Our starting design is a 71-residue minibinder that lies along a strand of its target, an archaeal DUF6516 family protein. Every structure and outcome here is a computed prediction, not an experimental result.

Here is the target: MADESDVVKEQTTYKDGMVRSITMRPTESDTYPCGWKYRLHFGDTNGNTILRYDNSHELEKGHERHTTDGVEIIDFPGMMVLHDRFLREVDEWWEQNE

And here is the starting binder: QNSRRWKRIEGPYRDRNGRERTGPADVRRRGRILELRMTIHDADRDATRNVSRQFNPLRSAEGRALLRRAL

Modelled complex:
């Protein structure tokens, strides 16, 4: 797609089979008013979400933060800020669960 | 110019946190977009990162630098 730029897709597989998956796509689609379609996911090999940020339903539900405690709607702080927040929270999880 | 062929360039590369990573990277052009794929081993957690990035060199300094190196 010639008009896409700065799309990031990362999948990290940890020794124990846990996964971190990041997709961030700039978009001009009216479906994503913040200018990005994103999914930032950290989970186990059984498909359980430990932490996920996504805006797949941005028009209907806004920006979602999913944890084992449930779903929280957040204010979008900007793509780079949210990305850094996600990485820090995953690092904190590892520190607490090492 | 579109290219279906990946060109291999050799690491190391720095990740976004400044940590030097090893392994080769593959680069190709898709029209005005540069695509990068790499596998990075993160020794801290013995993790493997499979990264795909697409850059528009008109909007990305990293993309411009990679274009000069690869093409």
């Amino acid at each position: 797609m010639a008009d896409e730029s700065d799309v990031v897709k990362e999948q990290t597989t940890y020794k124990d089979g846990m996964v971190r998956s990041i997709t961030m796509r700039p978009t001009e689609s009216d479906t994503y008013p913040c200018g990005w379609k994103y999914r930032l996911h950290f989970g186990d090999t059984n498909g359980n979400t430990i932490l996920r940020y996504d805006n797949s339903h941005e028009l209907e539900k806004g920006h979602e933060r999913h944890t084992t405690d449930g779903v929280e709607i957040i204010d979008f702080p900007g793509m780079m800020v949210l990305h850094d927040r996600f990485l820090r929270e995953v690092d904190e999880w590892w520190e607490q669960n090492e | 110019q579109n290219s279906r062929r990946w060109k291999r360039i050799e690491g190391p590369y720095r990740d976004r946190n400044g940590r030097e990573r090893t392994g080769p990277a593959d680069v190709r052009r898709r029209g005005r977009i540069l695509e990068l794929r790499m596998t990075i081993h993160d020794a801290d957690r013995d993790a493997t990162r499979n990264v795909s990035r697409q850059f528009n060199p008109l909007r990305s300094a990293e993309g411009r630098a990679l274009l000069r190196r690869a093409l």

The binder's fourth strand runs antiparallel to the target's, with Asp46, Thr48, Asn50, Ser52 and Gln54 making backbone hydrogen bonds to target Lys15, Thr13, Gln11, Lys9 and Val7, respectively. Binder Arg45 rests against target Tyr14 and Trp94, and binder Arg49 forms a salt bridge with target Glu10. Each mutant is made from the best design so far, which I'll call the parent sequence.

## Mutant 1: Q54E and A70L

Gln54 pairs with and leans against target Val7, while Ala70, in the binder's helix, has no steady target contact. Predicted binding after these mutations is better than the parent sequence's, so both stay. Glu54 keeps the same contacts, Leu70 adds none, and binder Arg49 now also packs against target Glu10. That may help, but I can't credit either mutation alone.

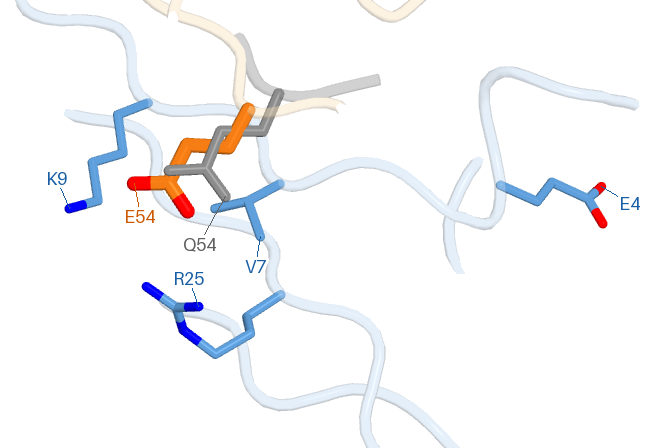
Q54E, with the old side chain gray, the new one orange, and target Glu4, Val7, Lys9 and Arg25 blue. Each close-up shows one of several predicted models, with close polar atoms joined by dashes; the text follows the consensus of the predictions, so the two can differ.

## Mutant 2: N50S, R53N and E54K

Asn50 and Glu54 pair with target Gln11 and Val7, and Arg53 bridges to target Asp6. Under these mutations, predicted affinity goes down sharply. No reliable placement of the binder emerges, so losing that salt bridge is only a possible cause.

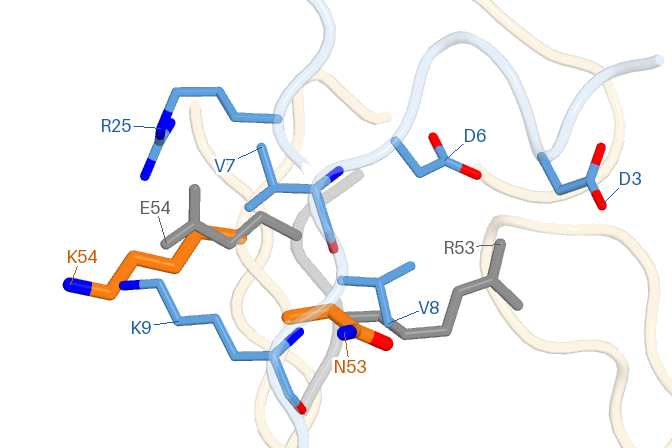
E54K and R53N, overlaid on the parent's pose, with target Asp6, Val7 and Lys9.

## Mutant 3: T48W and R59M

Thr48 pairs with target Thr13, and loop residue Arg59 just brushes target Ser5 and Glu28. If I had to sum up the prediction in a word, it'd be worse. Trp48 keeps the backbone bond and Met59 still grazes Ser5, so the contacts offer little explanation.

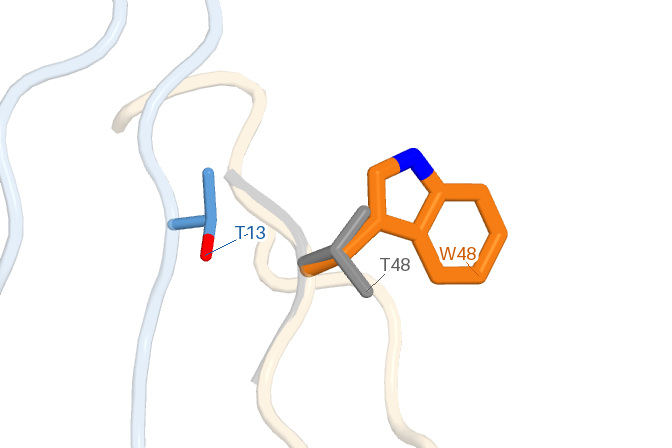
T48W beside target Thr13.

## Mutant 4: G18S and R53K

Gly18, in the binder's second strand, has no lasting target contact, while Arg53 bridges to target Asp6. I'd call this pair a big loser for predicted binding. The complex becomes uncertain. Lysine keeps the charge, so perhaps arginine's shape matters, or perhaps the fold needs glycine's flexibility.

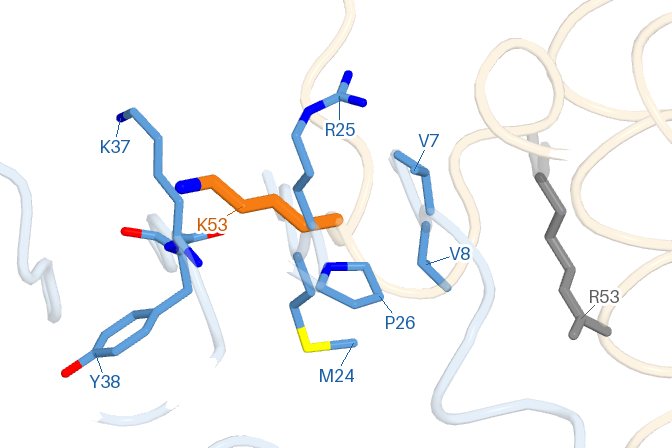
R53K, overlaid on the parent's pose, with target Val7, Val8 and Arg25.

## Mutant 5: N50D and E62A

Asn50 pairs with target Gln11, and Glu62, in the binder's helix, sits near the similarly charged target Asp6. Modelled binding is better than the parent sequence's, and both mutations carry forward. Asp50 keeps the pairing, while Ala62 packs against target Glu4 and makes a backbone hydrogen bond to it. Relieving repulsion plausibly helps, even though binder Arg53 loses its bridge to Asp6 and binder Arg49 its packing against target Glu10.

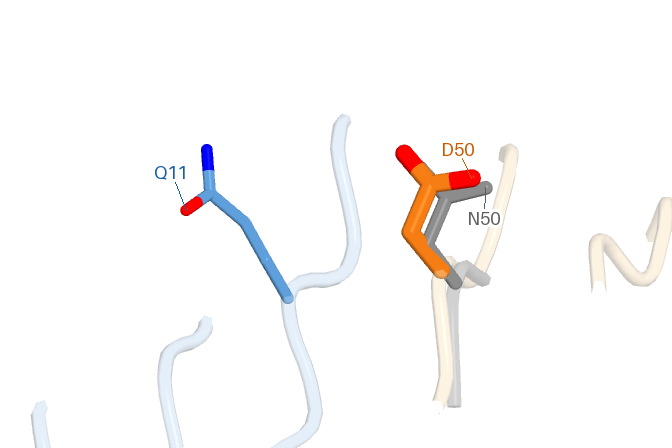
N50D beside target Gln11.

## Mutant 6: A47T and N56L

Ala47 lies against target Tyr14, and loop residue Asn56 makes a backbone hydrogen bond to target Asp6. Under these mutations, expected affinity falls steeply. The binder has no dependable position, so I can only suggest that threonine crowds the tyrosine or leucine reshapes the loop.

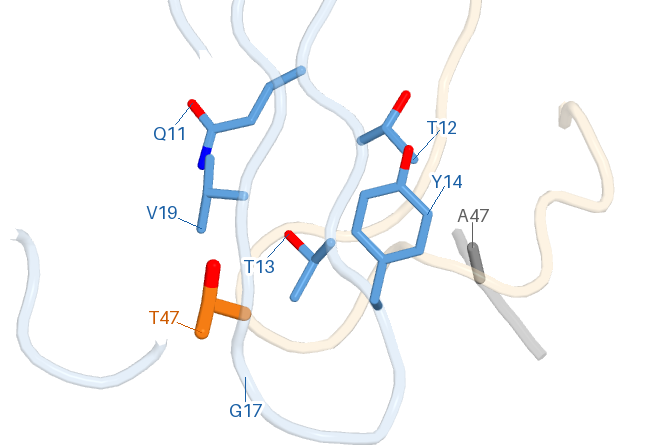
A47T, overlaid on the parent's pose, with target Thr12, Thr13 and Tyr14.

## Mutant 7: R16H and T48S

Loop residue Arg16 currently bridges to target Asp91, and Thr48 pairs with target Thr13. In a word, the prediction is worse, and by a lot. How the chains meet is unclear. Histidine, shorter and mostly neutral, may lose the bridge, and serine generally favors strands less than threonine does.

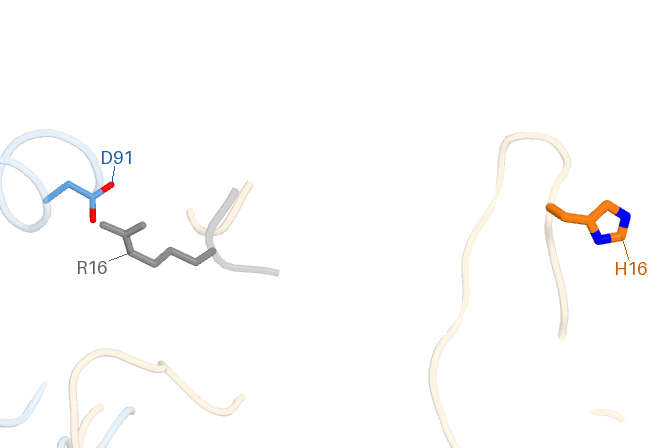
R16H, overlaid on the parent's pose, with target Asp91.

## Mutant 8: R45E, D46E and R53L

Arg45 lies against target Tyr14 and Trp94 and bridges to target Glu98. Asp46 pairs with and bridges to target Lys15, and Arg53 touches target Ala2. I'd call this a heavy loser for computed binding. No convincing arrangement appears. Removing two arginines and adding an acid probably suits this acidic target poorly.

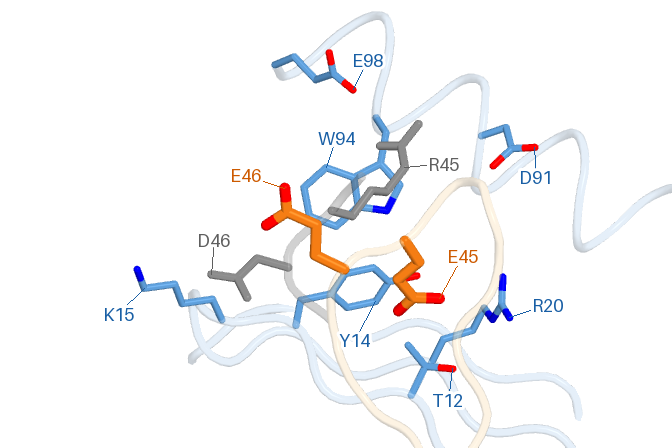
R45E and D46E, overlaid on the parent's pose, with target Tyr14, Lys15, Trp94 and Glu98.

## Mutant 9: R45K and R49P

Arg45 meets target Tyr14, Trp94 and Glu98, while Arg49 bridges to target Glu10 and rests on target Thr12. Predicted binding is far worse than the parent sequence's. The binder can't be placed reliably. Proline removes a charge and tends to break strands, making it a natural suspect, though lysine may also pack less well against the rings.

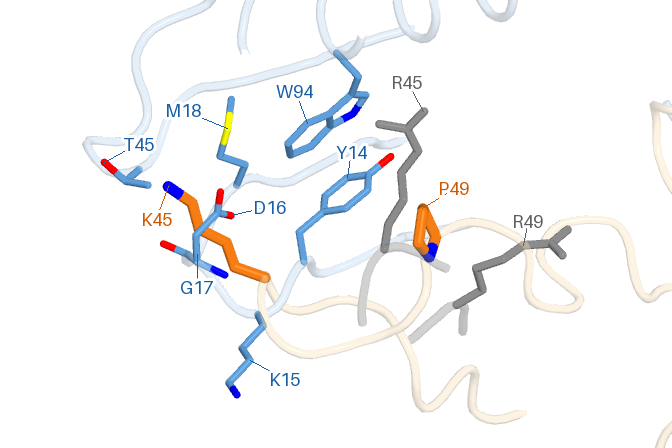
R45K and R49P, overlaid on the parent's pose, with target Tyr14, Lys15 and Trp94.

## Mutant 10: R32P, D50N and F55M

Loop residue Arg32 has no steady partner on the target, Asp50 pairs with target Gln11, and Phe55 touches target Ser5. Under these mutations, predicted affinity goes up, giving us a new parent sequence. Pro32 stays off the interface and the restored Asn50 keeps its pairing. Met55 packs against target Asp6, and binder Arg59 gains a backbone hydrogen bond to Ser5, suggesting a better fit at this end of the strand.

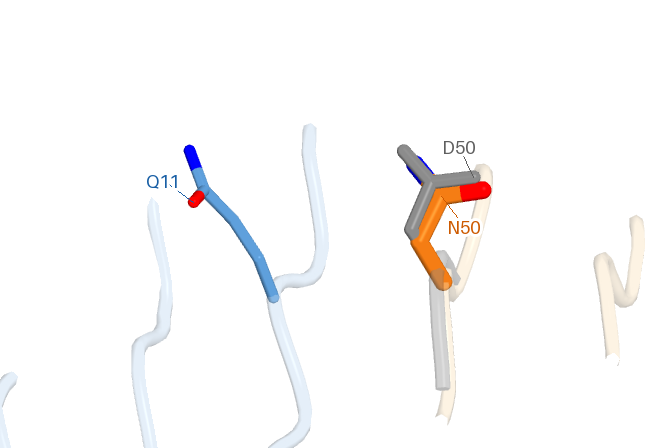
D50N beside target Gln11.

## Mutant 11: R45M, R49Y and R53F

Arg45 contacts target Tyr14 and Trp94, Arg49 engages target Glu10 and Thr12, and Arg53 only skims the target's opening residues. My summary of this prediction is much worse. The binding geometry is unresolved, but I suspect uncharged bulk can't replace the arginines' attraction to an acidic surface.

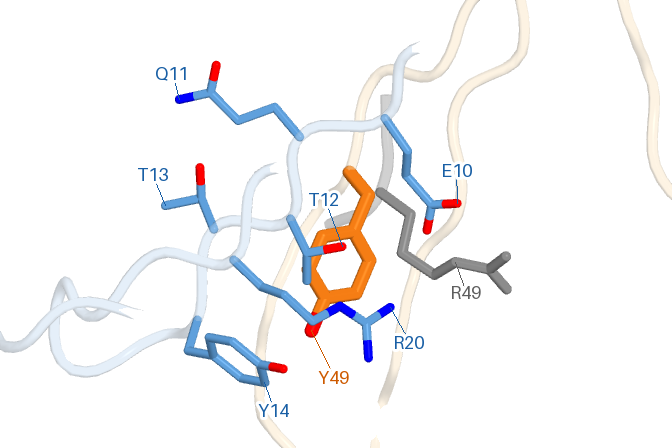
R49Y, overlaid on the parent's pose, with target Glu10, Thr12 and Arg20.

## Mutant 12: D46E and N50D

Asp46 pairs with and packs against target Lys15, and Asn50 pairs with target Gln11. I'd call these a major loser for modelled binding. Yet both pairings survive and Glu46 gains a salt bridge to Lys15, while binder Arg14 comes off target Met1. The contacts don't explain so large a drop, especially as N50D was earlier part of an improvement.

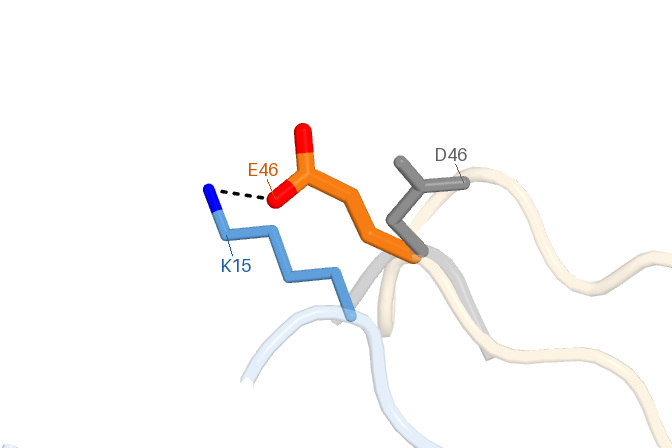
D46E beside target Lys15.

## Mutant 13: G11Y, H41Y and L58A

Binder Gly11, His41 and Leu58 sit in the first strand, third strand and a loop, none steadily touching the target. Computed binding is better than the parent sequence's, so we keep all three mutations. The new residues make no steady contact either, but binder Asp46 gains a bridge to target Lys15, and binder Ser60 packs against target Asp3. The effect may be indirect, perhaps through tyrosines steadying the sheet.

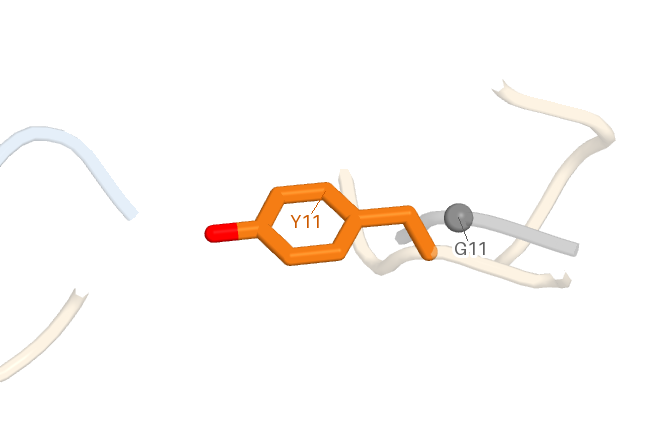
G11Y, with no target residue close enough to draw.

## Mutant 14: R45K, R49Y and N50I

Arg45 holds target Tyr14, Trp94 and Glu98, Arg49 meets target Glu10 and Thr12, and Asn50 pairs with target Gln11. Under these mutations, predicted affinity drops a long way. Ile50 still pairs, but Lys45 merely grazes Tyr14 and Tyr49 retains only Thr12. Losing the arginines' salt bridges and much of their packing is the likely cost.

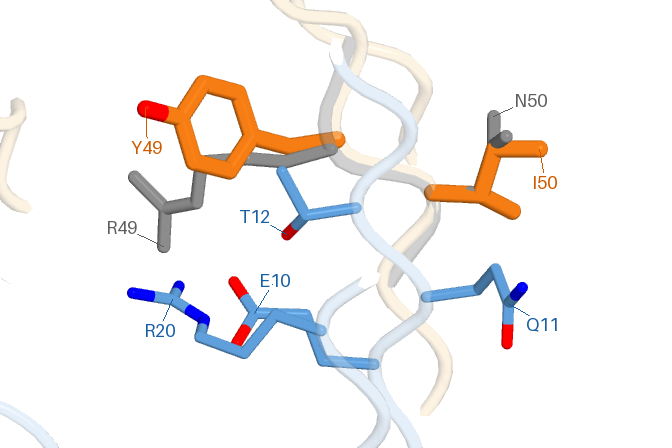
R49Y and N50I with target Glu10, Gln11, Thr12 and Arg20.

## Mutant 15: E54L, S60D and A62R

Glu54 pairs with target Val7. Loop residue Ser60 touches target Asp3 and hydrogen-bonds to target Asp6, and Ala62 brushes both. Summed up, the prediction is far worse. Leu54 keeps its contacts and Arg62 hardly reaches Asp6, but Asp60 puts a negative charge beside that acid. Repulsion may displace the loop, since binder Arg59 and Ala61 lose their backbone bonds to target Ser5 and Asp3.

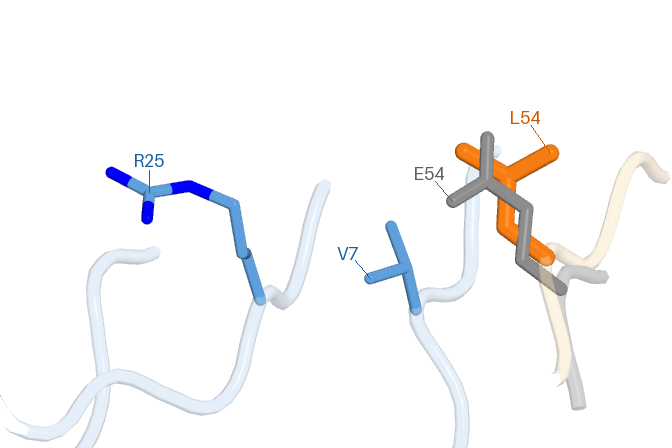
E54L with target Val7 and Arg25.

## Mutant 16: R4T, I9V and N17H

Binder Arg4 and Asn17 lie in loops and Ile9 in the first strand, all without steady target contacts. I'd call this set neutral for predicted binding, and the parent sequence stays. The replacements don't engage the target either, which probably explains the tolerance.

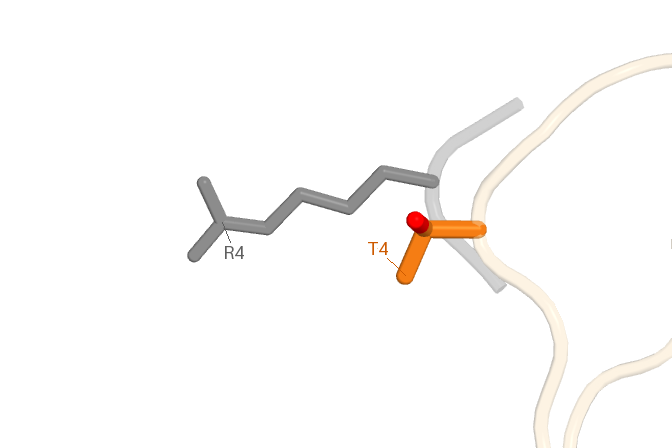
R4T, with no target residue near enough to show.

## Mutant 17: A47T, S52T and S60D

Ala47 rests against target Tyr14, Ser52 pairs with target Lys9, and Ser60 contacts target Asp3 and Asp6. Expected binding is far worse than the parent sequence's. Both threonines keep the old contacts, but Asp60 again faces Asp6, and binder Arg45 loses target Tyr14, Trp94 and Glu98. Repulsion at one end and crowding by Thr47 at the other could both contribute.

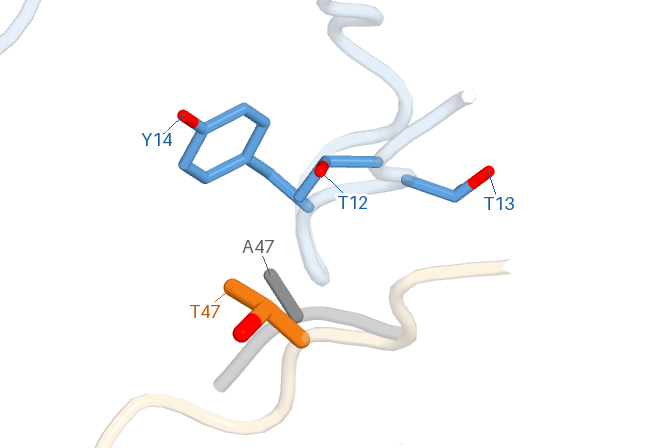
A47T with target Thr12, Thr13 and Tyr14.

## What this target wants

The best design is mutant 13, predicted to bind far better than the start. It carries G11Y, R32P, H41Y, Q54E, F55M, L58A, E62A and A70L.

Here is its sequence: QNSRRWKRIEYPYRDRNGRERTGPADVRRRGPILELRMTIYDADRDATRNVSREMNPARSAAGRALLRRLL

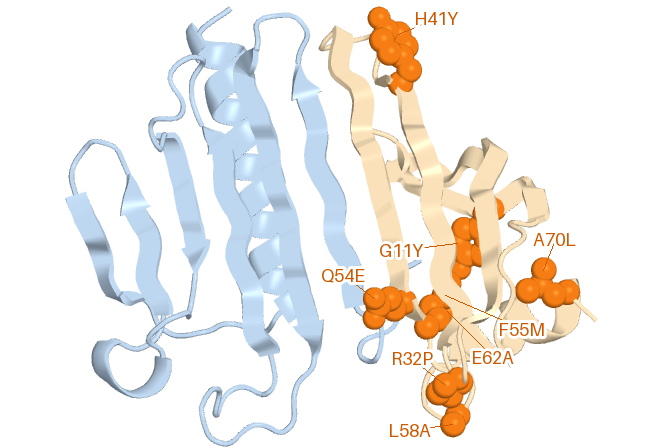
The final complex, with the target pale blue, the binder pale orange, and side chains that differ from the start as orange spheres.

Because mutations always come in groups here, the preferences of single positions are inferences. The predictions favor an unbroken strand, paired with the target through binder positions 46, 48, 50, 52 and 54. The best design has aspartate, threonine, asparagine, serine and glutamate there, though pairing alone is not enough: several poorer mutants keep it.

Around that strand, they favor binder arginines facing target acids: Arg16 with Asp91, Arg45 with Glu98, Arg49 with Glu10 and, less consistently in contact, Arg53 with Asp6. Arg45 also covers target Tyr14 and Trp94, with the binder's small Ala47 sharing the tyrosine. Every mutant that replaces one of these arginines, even with lysine, fares far worse, as do both containing A47T.

Near the target's acidic N-terminus, the predictions favor uncharged binder residues: methionine at 55, a hydrogen-bonding serine at 60 and alanine at 62. They argue against acids at 60 or 62, extra bulk at 47, and proline within the pairing strand.